# Side-chain changes in a minibinder against an Fe-S oxidoreductase

The target was an Fe-S oxidoreductase: MDGLMKCEGYPYAFDPKACQNCSGKCCIGESGYIWVTHEEINAIALKLSLSKEAFINNYLLKIRYRFTIKEIAYEGGYGCVFFDMEKKMCRIYDVRPQQCRTFPFWEYFKENIDEVVTECPGIIRL

The starting binder: NRRREERKENFKEAVAQGYSEEQAEEILDSMFKSQTKENAEIIAELKQMKKERGRRPGLAAAQAQVEKDSKEMKENGPSQSQLMGFLDYLKDNQ

Modelled complex:
Amino acid sequence: MDGLMKCEGYPYAFDPKACQNCSGKCCIGESGYIWVTHEEINAIALKLSLSKEAFINNYLLKIRYRFTIKEIAYEGGYGCVFFDMEKKMCRIYDVRPQQCRTFPFWEYFKENIDEVVTECPGIIRL
Amino acid sequence: NRRREERKENFKEAVAQGYSEEQAEEILDSMFKSQTKENAEIIAELKQMKKERGRRPGLAAAQAQVEKDSKEMKENGPSQSQLMGFLDYLKDNQ
């Protein structure tokens, strides 16, 4: 067991050690939405030593009743505001939202494996 | 029964946030309709973005999460997280 992650119904495994050399591909690219719940807002704000209000104002956009993480311009596309451009990794990795925690095991990729291989160097076809 | 239990928990939370019992009932009655409408609008916007930009994994994941939340809300009633989002919405529109 080399620390590979597997998920039922997915025709691939994920090696999280590949993240050490990934340069943050999952944090950059096309603009999208990374939803955060109020529980996640509380956890991230605590990690950053910010009030909930300051965290929301500085790092989130409100879309209807939902919050999404702000984006920055990066290399001709977009990056998550929490992408550390120097270390090329997520500044809040240990408290990242559920949507980011479940990557690369998203339902979309079950039948689109070539796309997840493009997005993530840690994918191992099974 | 899950719907009734979620409503009870949301009622307790609204009262804990400082709303009167009458206000809490009005909030719960309006929340389901309002969030159902907003979820449908978000899904439509995400579908339009996918048409304009092609199918992208991040947009698909974002859409799938809203669809999952909407299905769970219809089956089980709004969650506490959805309640907190609605309460923040009410504050923004005061």
């Amino acid at each position: 067991m080399d620390g590979l992650m597997k998920c039922e119904g997915y025709p691939y495994a994920f090696d999280p050690k590949a993240c050490q050399n990934c340069s943050g591909k999952c944090c950059i690219g096309e603009s999208g939405y990374i939803w955060v719940t109020h529980e996640e807002i509380n956890a991230i704000a605590l990690k950053l030593s910010l009030s909930k209000e300051a965290f929301i104002n500085n790092y989130l956009l409100k879309i209807r009743y939902r919050f999404t993480i702000k984006e920055i311009a990066y290399e001709g596309g977009y990056g998550c505001v929490f992408f550390d451009m120097e270390k090329k990794m997520c500044r809040i990795y240990d408290v990242r939202p559920q949507q980011c925690r479940t990557f690369p095991f998203w339902e979309y990729f079950k039948e689109n494996i070539d796309e997840v291989v493009t997005e993530c160097p840690g994918i191992i076809r099974l | 029964n899950r719907r009734r239990e979620e409503r009870k928990e949301n009622f307790k939370e609204a009262v804990a946030q400082g709303y009167s019992e009458e206000q809490a009932e009005e909030i719960l009655d309006s929340m389901f309709k309002s969030q159902t409408k907003e979820n449908a609008e978000i899904i439509a916007e995400l579908k339009q973005m996918k048409k304009e930009r092609g199918r992208r994994p991040g947009l698909a994941a974002a859409q799938a999460q809203v669809e999952k939340d909407s299905k769970e809300m219809k089956e089980n009633g709004p969650s506490q997280s959805q309640l907190m989002g609605f309460l923040d919405y009410l504050k923004d529109n005061q």

All structures and changes in binding described here were predicted by computation, and none was measured.

## Helix contacts around target Tyr65 and Trp35

The first step combined Q35M and M84E in the binder, whose Gln35 lay against target Tyr65 and whose Met84 lay against target His38. The pair seemed not to matter for predicted binding, so the start remained the current lead. Both contacts survived, and Glu84 added a hydrogen bond to target His38, perhaps worth little in competition with water.

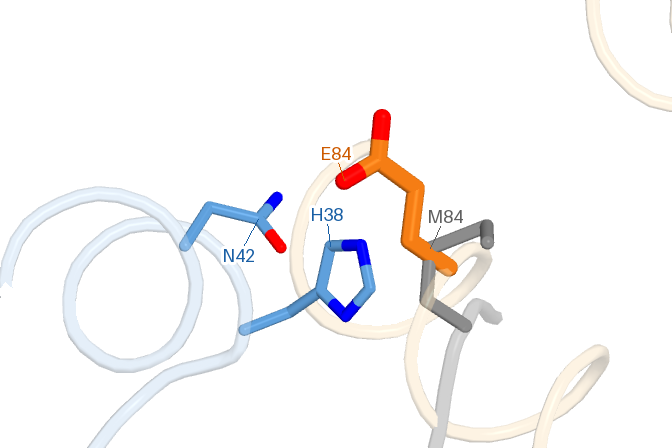
M84E near target His38 and Asn42, with the old side chain gray, the new one orange and target residues blue. The close-ups each come from a single predicted structure, whose polar contacts are dashed; a bond that most other predictions lack is treated as absent in the text.

Next came V66W and D69E. Binder Val66 sat against target Trp35 and Arg66, and binder Asp69 formed a salt bridge with that arginine. Predicted binding worsened sharply. The binder could not be placed reliably, possibly because tryptophan was too bulky, though neither substitution was tested alone.

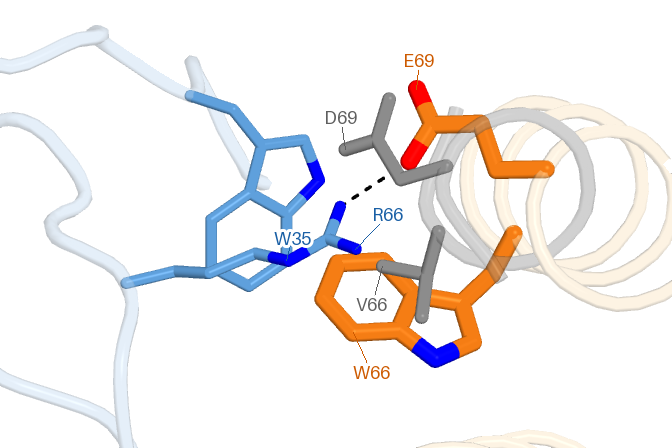
V66W and D69E beside target Trp35 and Arg66.

R55M and A61L changed binder residues resting on target Tyr108 and Trp106, respectively. The model left the interface about as strong as before. Both contacts persisted and Leu61 also reached target Gln99, suggesting room for a larger side chain but little reward for it.

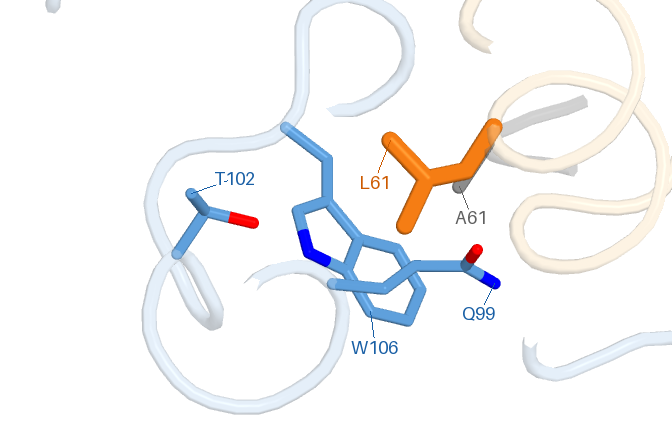
A61L with target Gln99, Thr102 and Trp106.

R53Y and A62Q followed. Binder Arg53 hydrogen-bonded to the backbone of target Ser31, while binder Ala62 nestled against target Tyr33 and Trp35, bonding to the latter through its own backbone. The pair appeared to hurt predicted binding badly, and no dependable complex emerged. Crowding at the alanine's site or loss of the arginine's bond could have been responsible.

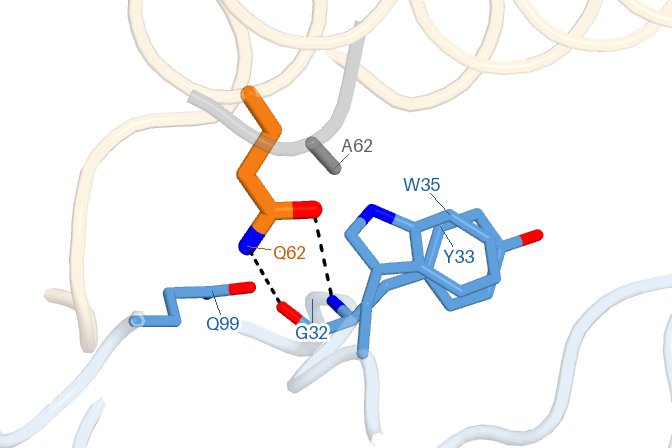
A62Q among target Gly32, Tyr33, Trp35 and Gln99.

V66D, on its own, replaced the binder valine touching target Trp35 and Arg66. Modelled binding fell steeply, leaving no trustworthy arrangement to inspect. Despite the nearby arginine, stripping water from a carboxylate beside the tryptophan ring was probably too costly.

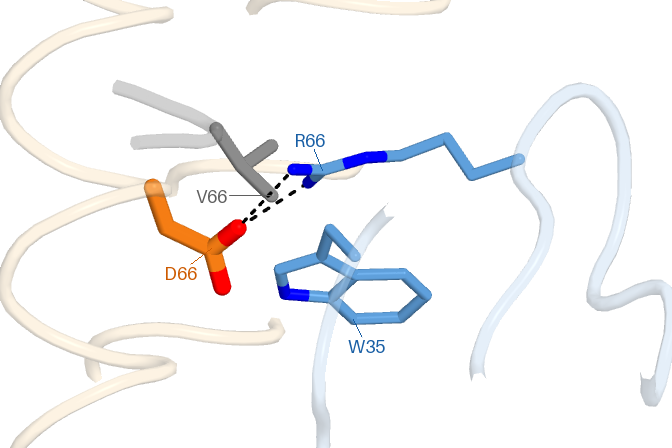
V66D next to target Trp35 and Arg66.

V66Y put an aromatic ring at that same contact with target Trp35 and Arg66. The model indicated a far weaker interface and could not settle on a placement. Tyrosine offers plenty of nonpolar surface, so size or shape was the likelier problem.

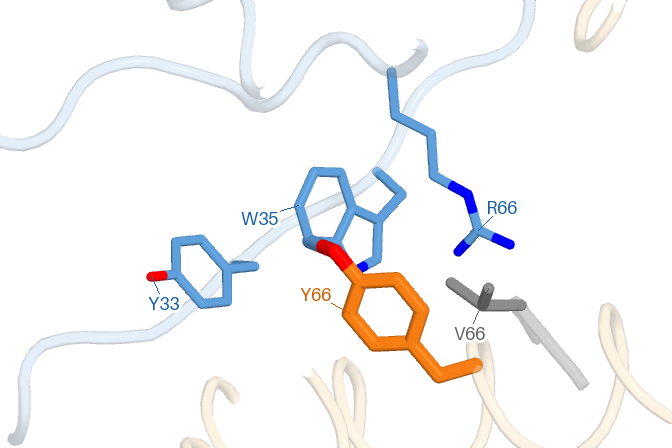
V66Y with target Tyr33, Trp35 and Arg66.

## The target's Lys62 to Tyr65 stretch

Y89I replaced a binder tyrosine lying against target Tyr65. It seemed to make little difference to predicted binding. Ile89 only grazed target Lys62, but binder Glu38 and Asn39 gained contacts with target Tyr65, while Glu38 lost its salt bridge to target Arg64. These shifts may have cancelled out.

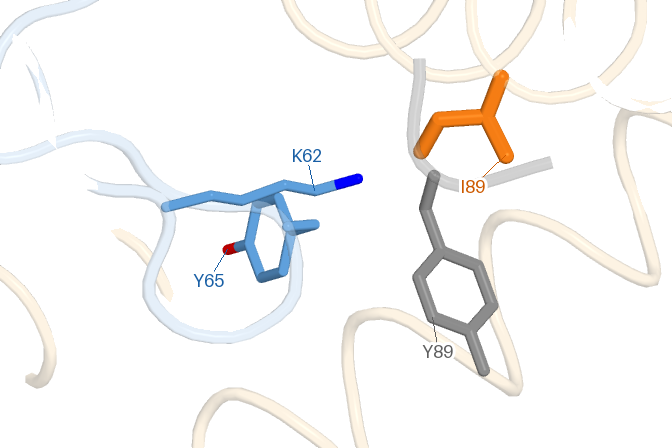
Y89I near target Lys62 and Tyr65.

E41K and F86V altered the binder's Glu41, salt-bridged to target Arg64, and Phe86, which touched target Tyr65. Computed binding held. Lys41 lay against the arginine despite their like charges, and Val86 had no consistent contact, so neither original interaction looked essential.

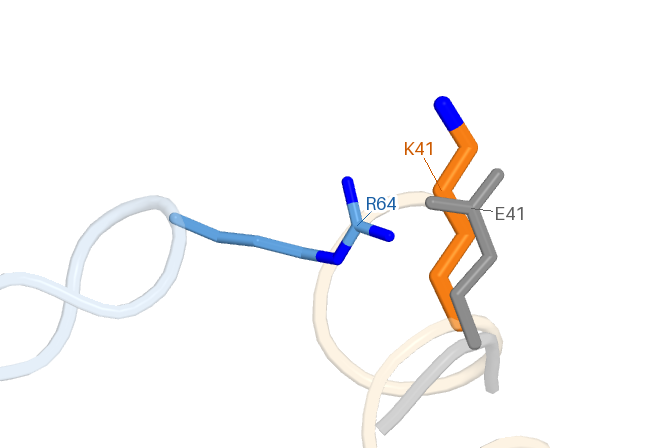
E41K beside target Arg64.

## The target's Glu30 loop and the neighbouring helix contacts

R56S, still made on the starting design, shortened a binder loop arginine salt-bridged to target Glu30. It appeared to help predicted binding and became the current lead. Ser56 merely brushed target Glu30 and Tyr108, while binder Arg53 took over the salt bridge. A less crowded, less positive loop may have suited that pairing. Contacts also shifted elsewhere, with binder Glu38 trading its bridge to target Arg64 for a bond to the backbone of target Tyr65.

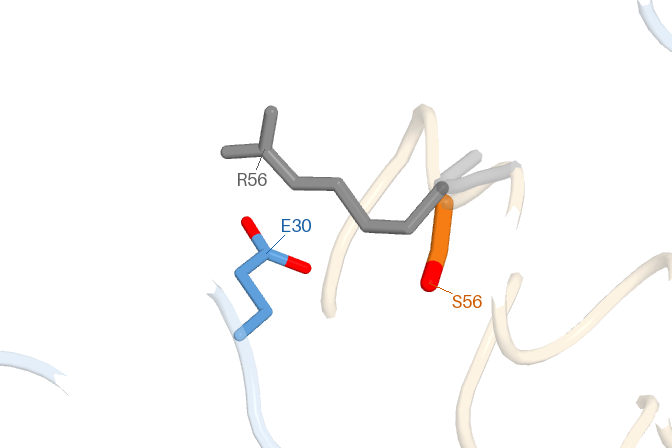
R56S with target Glu30.

S34Y and V66Y were tried on that lead, where binder Ser34 touched target Tyr65 and binder Val66 still met target Trp35 and Arg66. Predicted binding dropped heavily, with no credible bound structure. V66Y had done the same alone, so this step said little about S34Y.

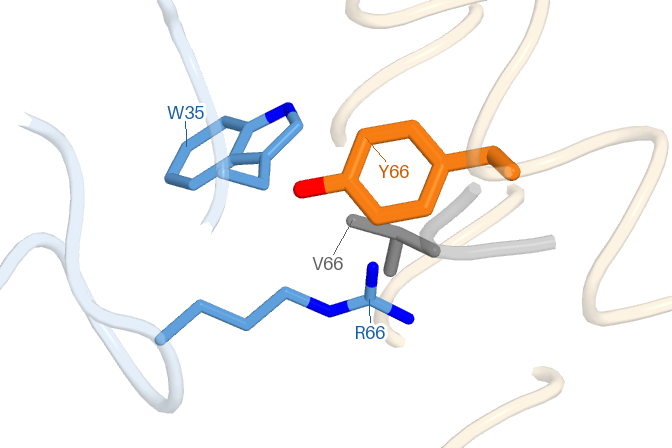
V66Y alongside target Trp35 and Arg66.

E38M and G58K came next. Binder Glu38 lay against target Arg64 and Tyr65, bonding to the latter's backbone, while binder Gly58 hardly reached target Gln99 and Trp106. The model showed a stronger interface, and both were carried forward. Met38 kept the packing without the hydrogen bond. Lys58 bonded to the backbone of target Ile28 and, through its own backbone, to target Glu30. Lysine's long reach plausibly anchored this target loop, but the two contributions could not be separated.

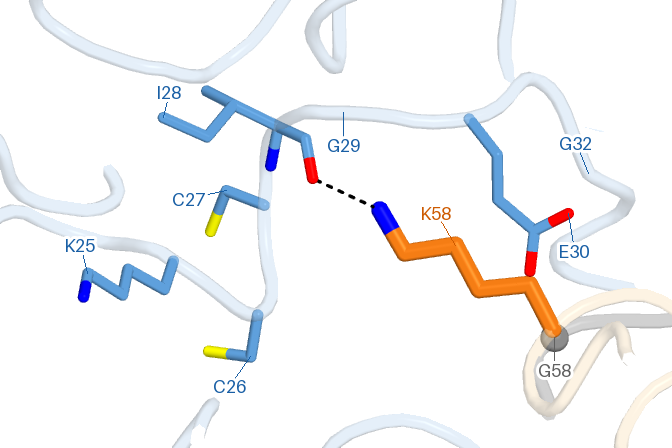
G58K by the target stretch from Lys25 to Gly32, including Ile28 and Glu30.

V66M and Y89I changed binder residues that now touched target Trp35 (the valine) and target Arg64 and Tyr65 (the tyrosine). The pair seemed to hurt predicted binding. Met66 contacted target Trp35 and Arg66, Ile89 made only glancing contacts, and binder Asn39 lost its bond to target Arg66. Suspicion fell on the longer methionine, although Y89I had been neutral only in an earlier background.

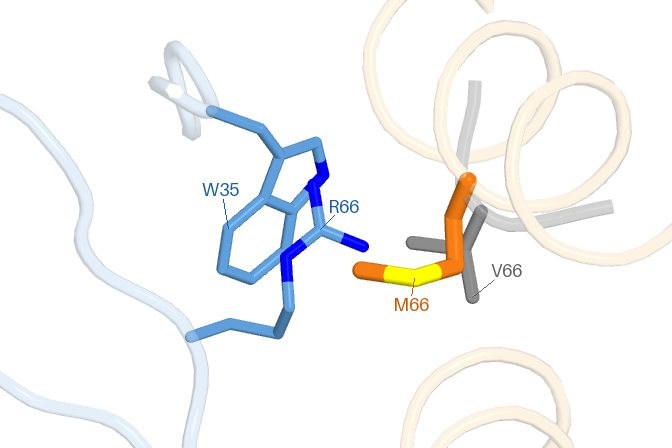
V66M with target Trp35 and Arg66.

M38N and S56M replaced binder Met38, resting on target Arg64 and Tyr65, and binder Ser56, by now hydrogen-bonded to target Glu30. Modelled binding worsened. Asn38 kept the same neighbours, while Met56 touched Glu30 without bonding, and binder residues 35 and 39 lost contact with target Tyr65. Either the missing bond or poorer coverage of that ring could explain the decline.

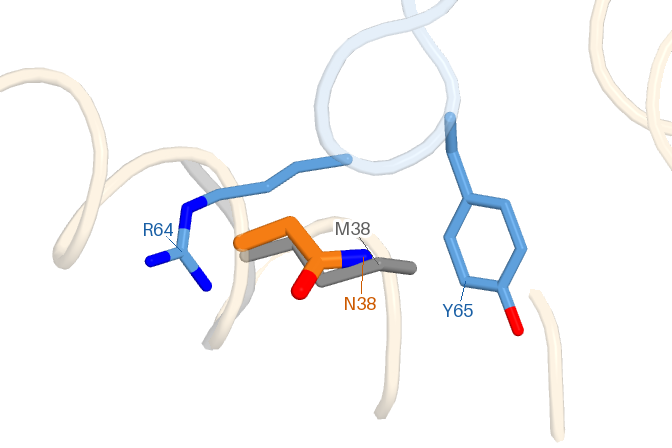
M38N against target Arg64 and Tyr65.

## Around target Tyr108, Tyr33 and Lys62

N39D and R55F were paired next. Binder Asn39 hydrogen-bonded to target Tyr65 and Arg66, and binder Arg55 bonded to target Asn112 and formed a salt bridge with target Glu115. The modelled interface was about as strong, and the lead stayed. Asp39 gained a salt bridge to target Arg66, while Phe55 traded polar bonds for packing against target Tyr108 and Glu115, possibly an even exchange.

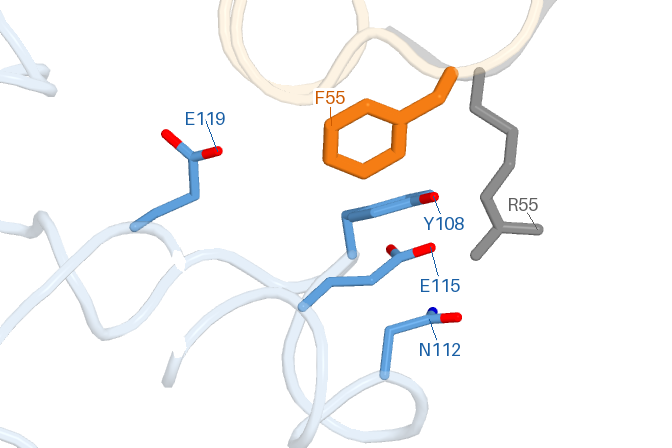
R55F among target Tyr108, Asn112, Glu115 and Glu119.

L46F and A62L enlarged two binder residues touching target Tyr33, of which Ala62 also made the backbone bond to target Trp35. They looked very harmful to predicted binding. The binder shifted: Phe46 stayed on Tyr33, but Leu62 moved to target Trp106 and lost the backbone bond. Together with A62Q, this suggested little room at position 62, though both tests included a second substitution.

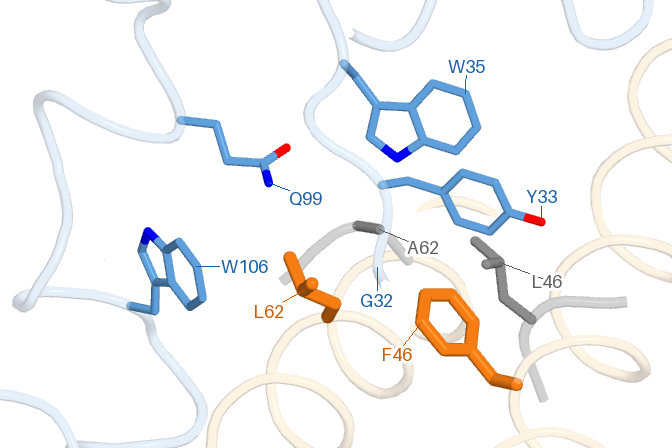
A62L and L46F with target Tyr33, Trp35, Gln99 and Trp106.

Q35I and A64E changed binder Gln35, against target Tyr65, and binder Ala64, which had no stable partner. Predicted binding improved, making this the current lead. Ile35 kept the tyrosine contact, while Glu64 hydrogen-bonded to the backbone of target Glu107 and Tyr108. Carboxylates pair well with exposed backbone NH groups, a plausible source of the gain, though the more hydrophobic isoleucine may have contributed.

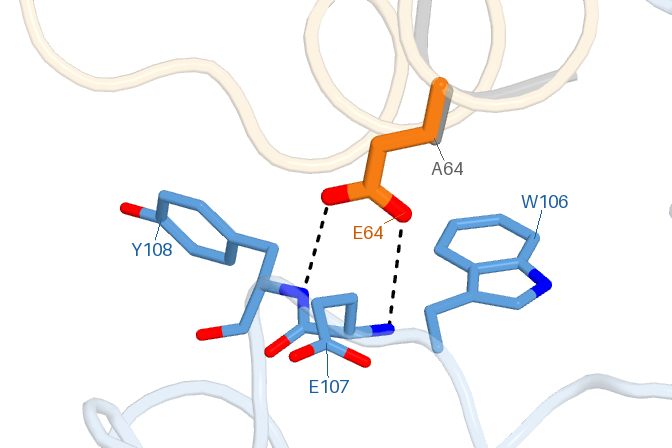
A64E beside target Trp106, Glu107 and Tyr108.

D88S replaced a binder aspartate that salt-bridged to target Lys62 and touched target Phe67. By the model's estimate the interface held steady, and the lead was unchanged. Ser88 hydrogen-bonded to the same lysine, so a neutral polar partner apparently sufficed.

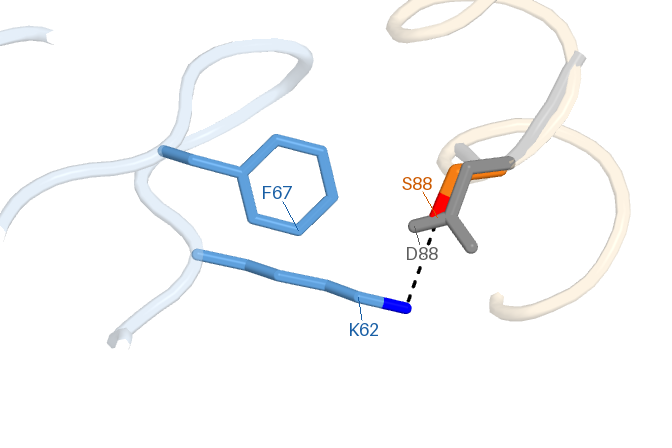
D88S near target Lys62 and Phe67.

P57T and E64H altered binder Pro57, seated on target Tyr108 and Phe109, and binder Glu64, bonded to the backbone of target Glu107 and Tyr108. The pair seemed to damage predicted binding severely. Thr57 kept target Phe109 and bonded to target Glu30 and Glu115 but left Tyr108. His64 touched target Glu107 without the backbone bonds, and binder Arg53 lost its links to target Glu30 and Ser31. Losing proline's rigidity, the carboxylate or both may have outweighed the new bonds.

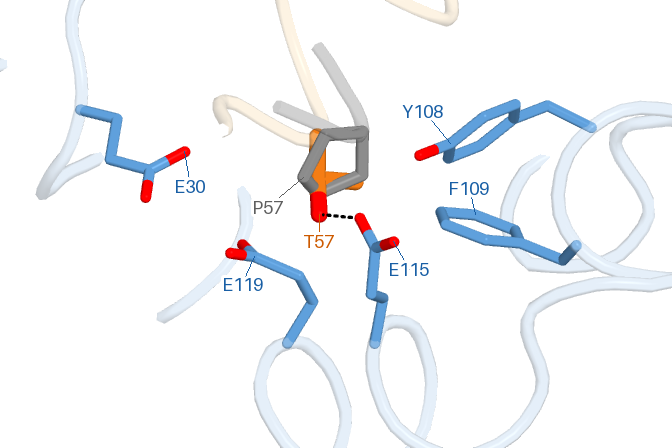
P57T with target Glu30, Tyr108, Phe109, Glu115 and Glu119.

## What this target wants from a binder

The best design carried Q35I, E38M, R56S, G58K and A64E, and had a confidently modelled interface with far better predicted binding than the start: NRRREERKENFKEAVAQGYSEEQAEEILDSMFKSITKMNAEIIAELKQMKKERGRSPKLAAAQEQVEKDSKEMKENGPSQSQLMGFLDYLKDNQ

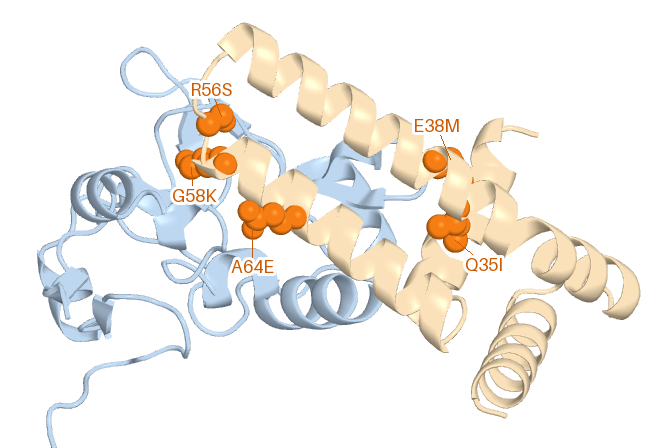
The whole final complex, with the target pale blue, the binder pale orange and side chains that differ from the start as orange spheres.

The predictions favored compact nonpolar side chains around target Tyr33 and Trp35, namely binder Val66 and probably Ala62, with binder Ile42, Leu46 and Met49 completing the patch. Against target Tyr65, the preferred design offered hydrophobic Ile35 and Met38.

Along the target's Glu30 loop, they favored a small, polar binder Ser56 between the longer, positive Arg53 and Lys58. Near target Tyr108, they favored binder Pro57 for packing and Glu64 for backbone hydrogen bonds. Of the retained substitutions, only R56S was tested alone.

Binder positions 41, 55, 61, 84, 86 and 88 tolerated the changes tried. The predictions argued most firmly against an aromatic or acidic residue at binder position 66 and, from paired substitutions only, against enlarging Ala62 or giving up Pro57 and Glu64 together.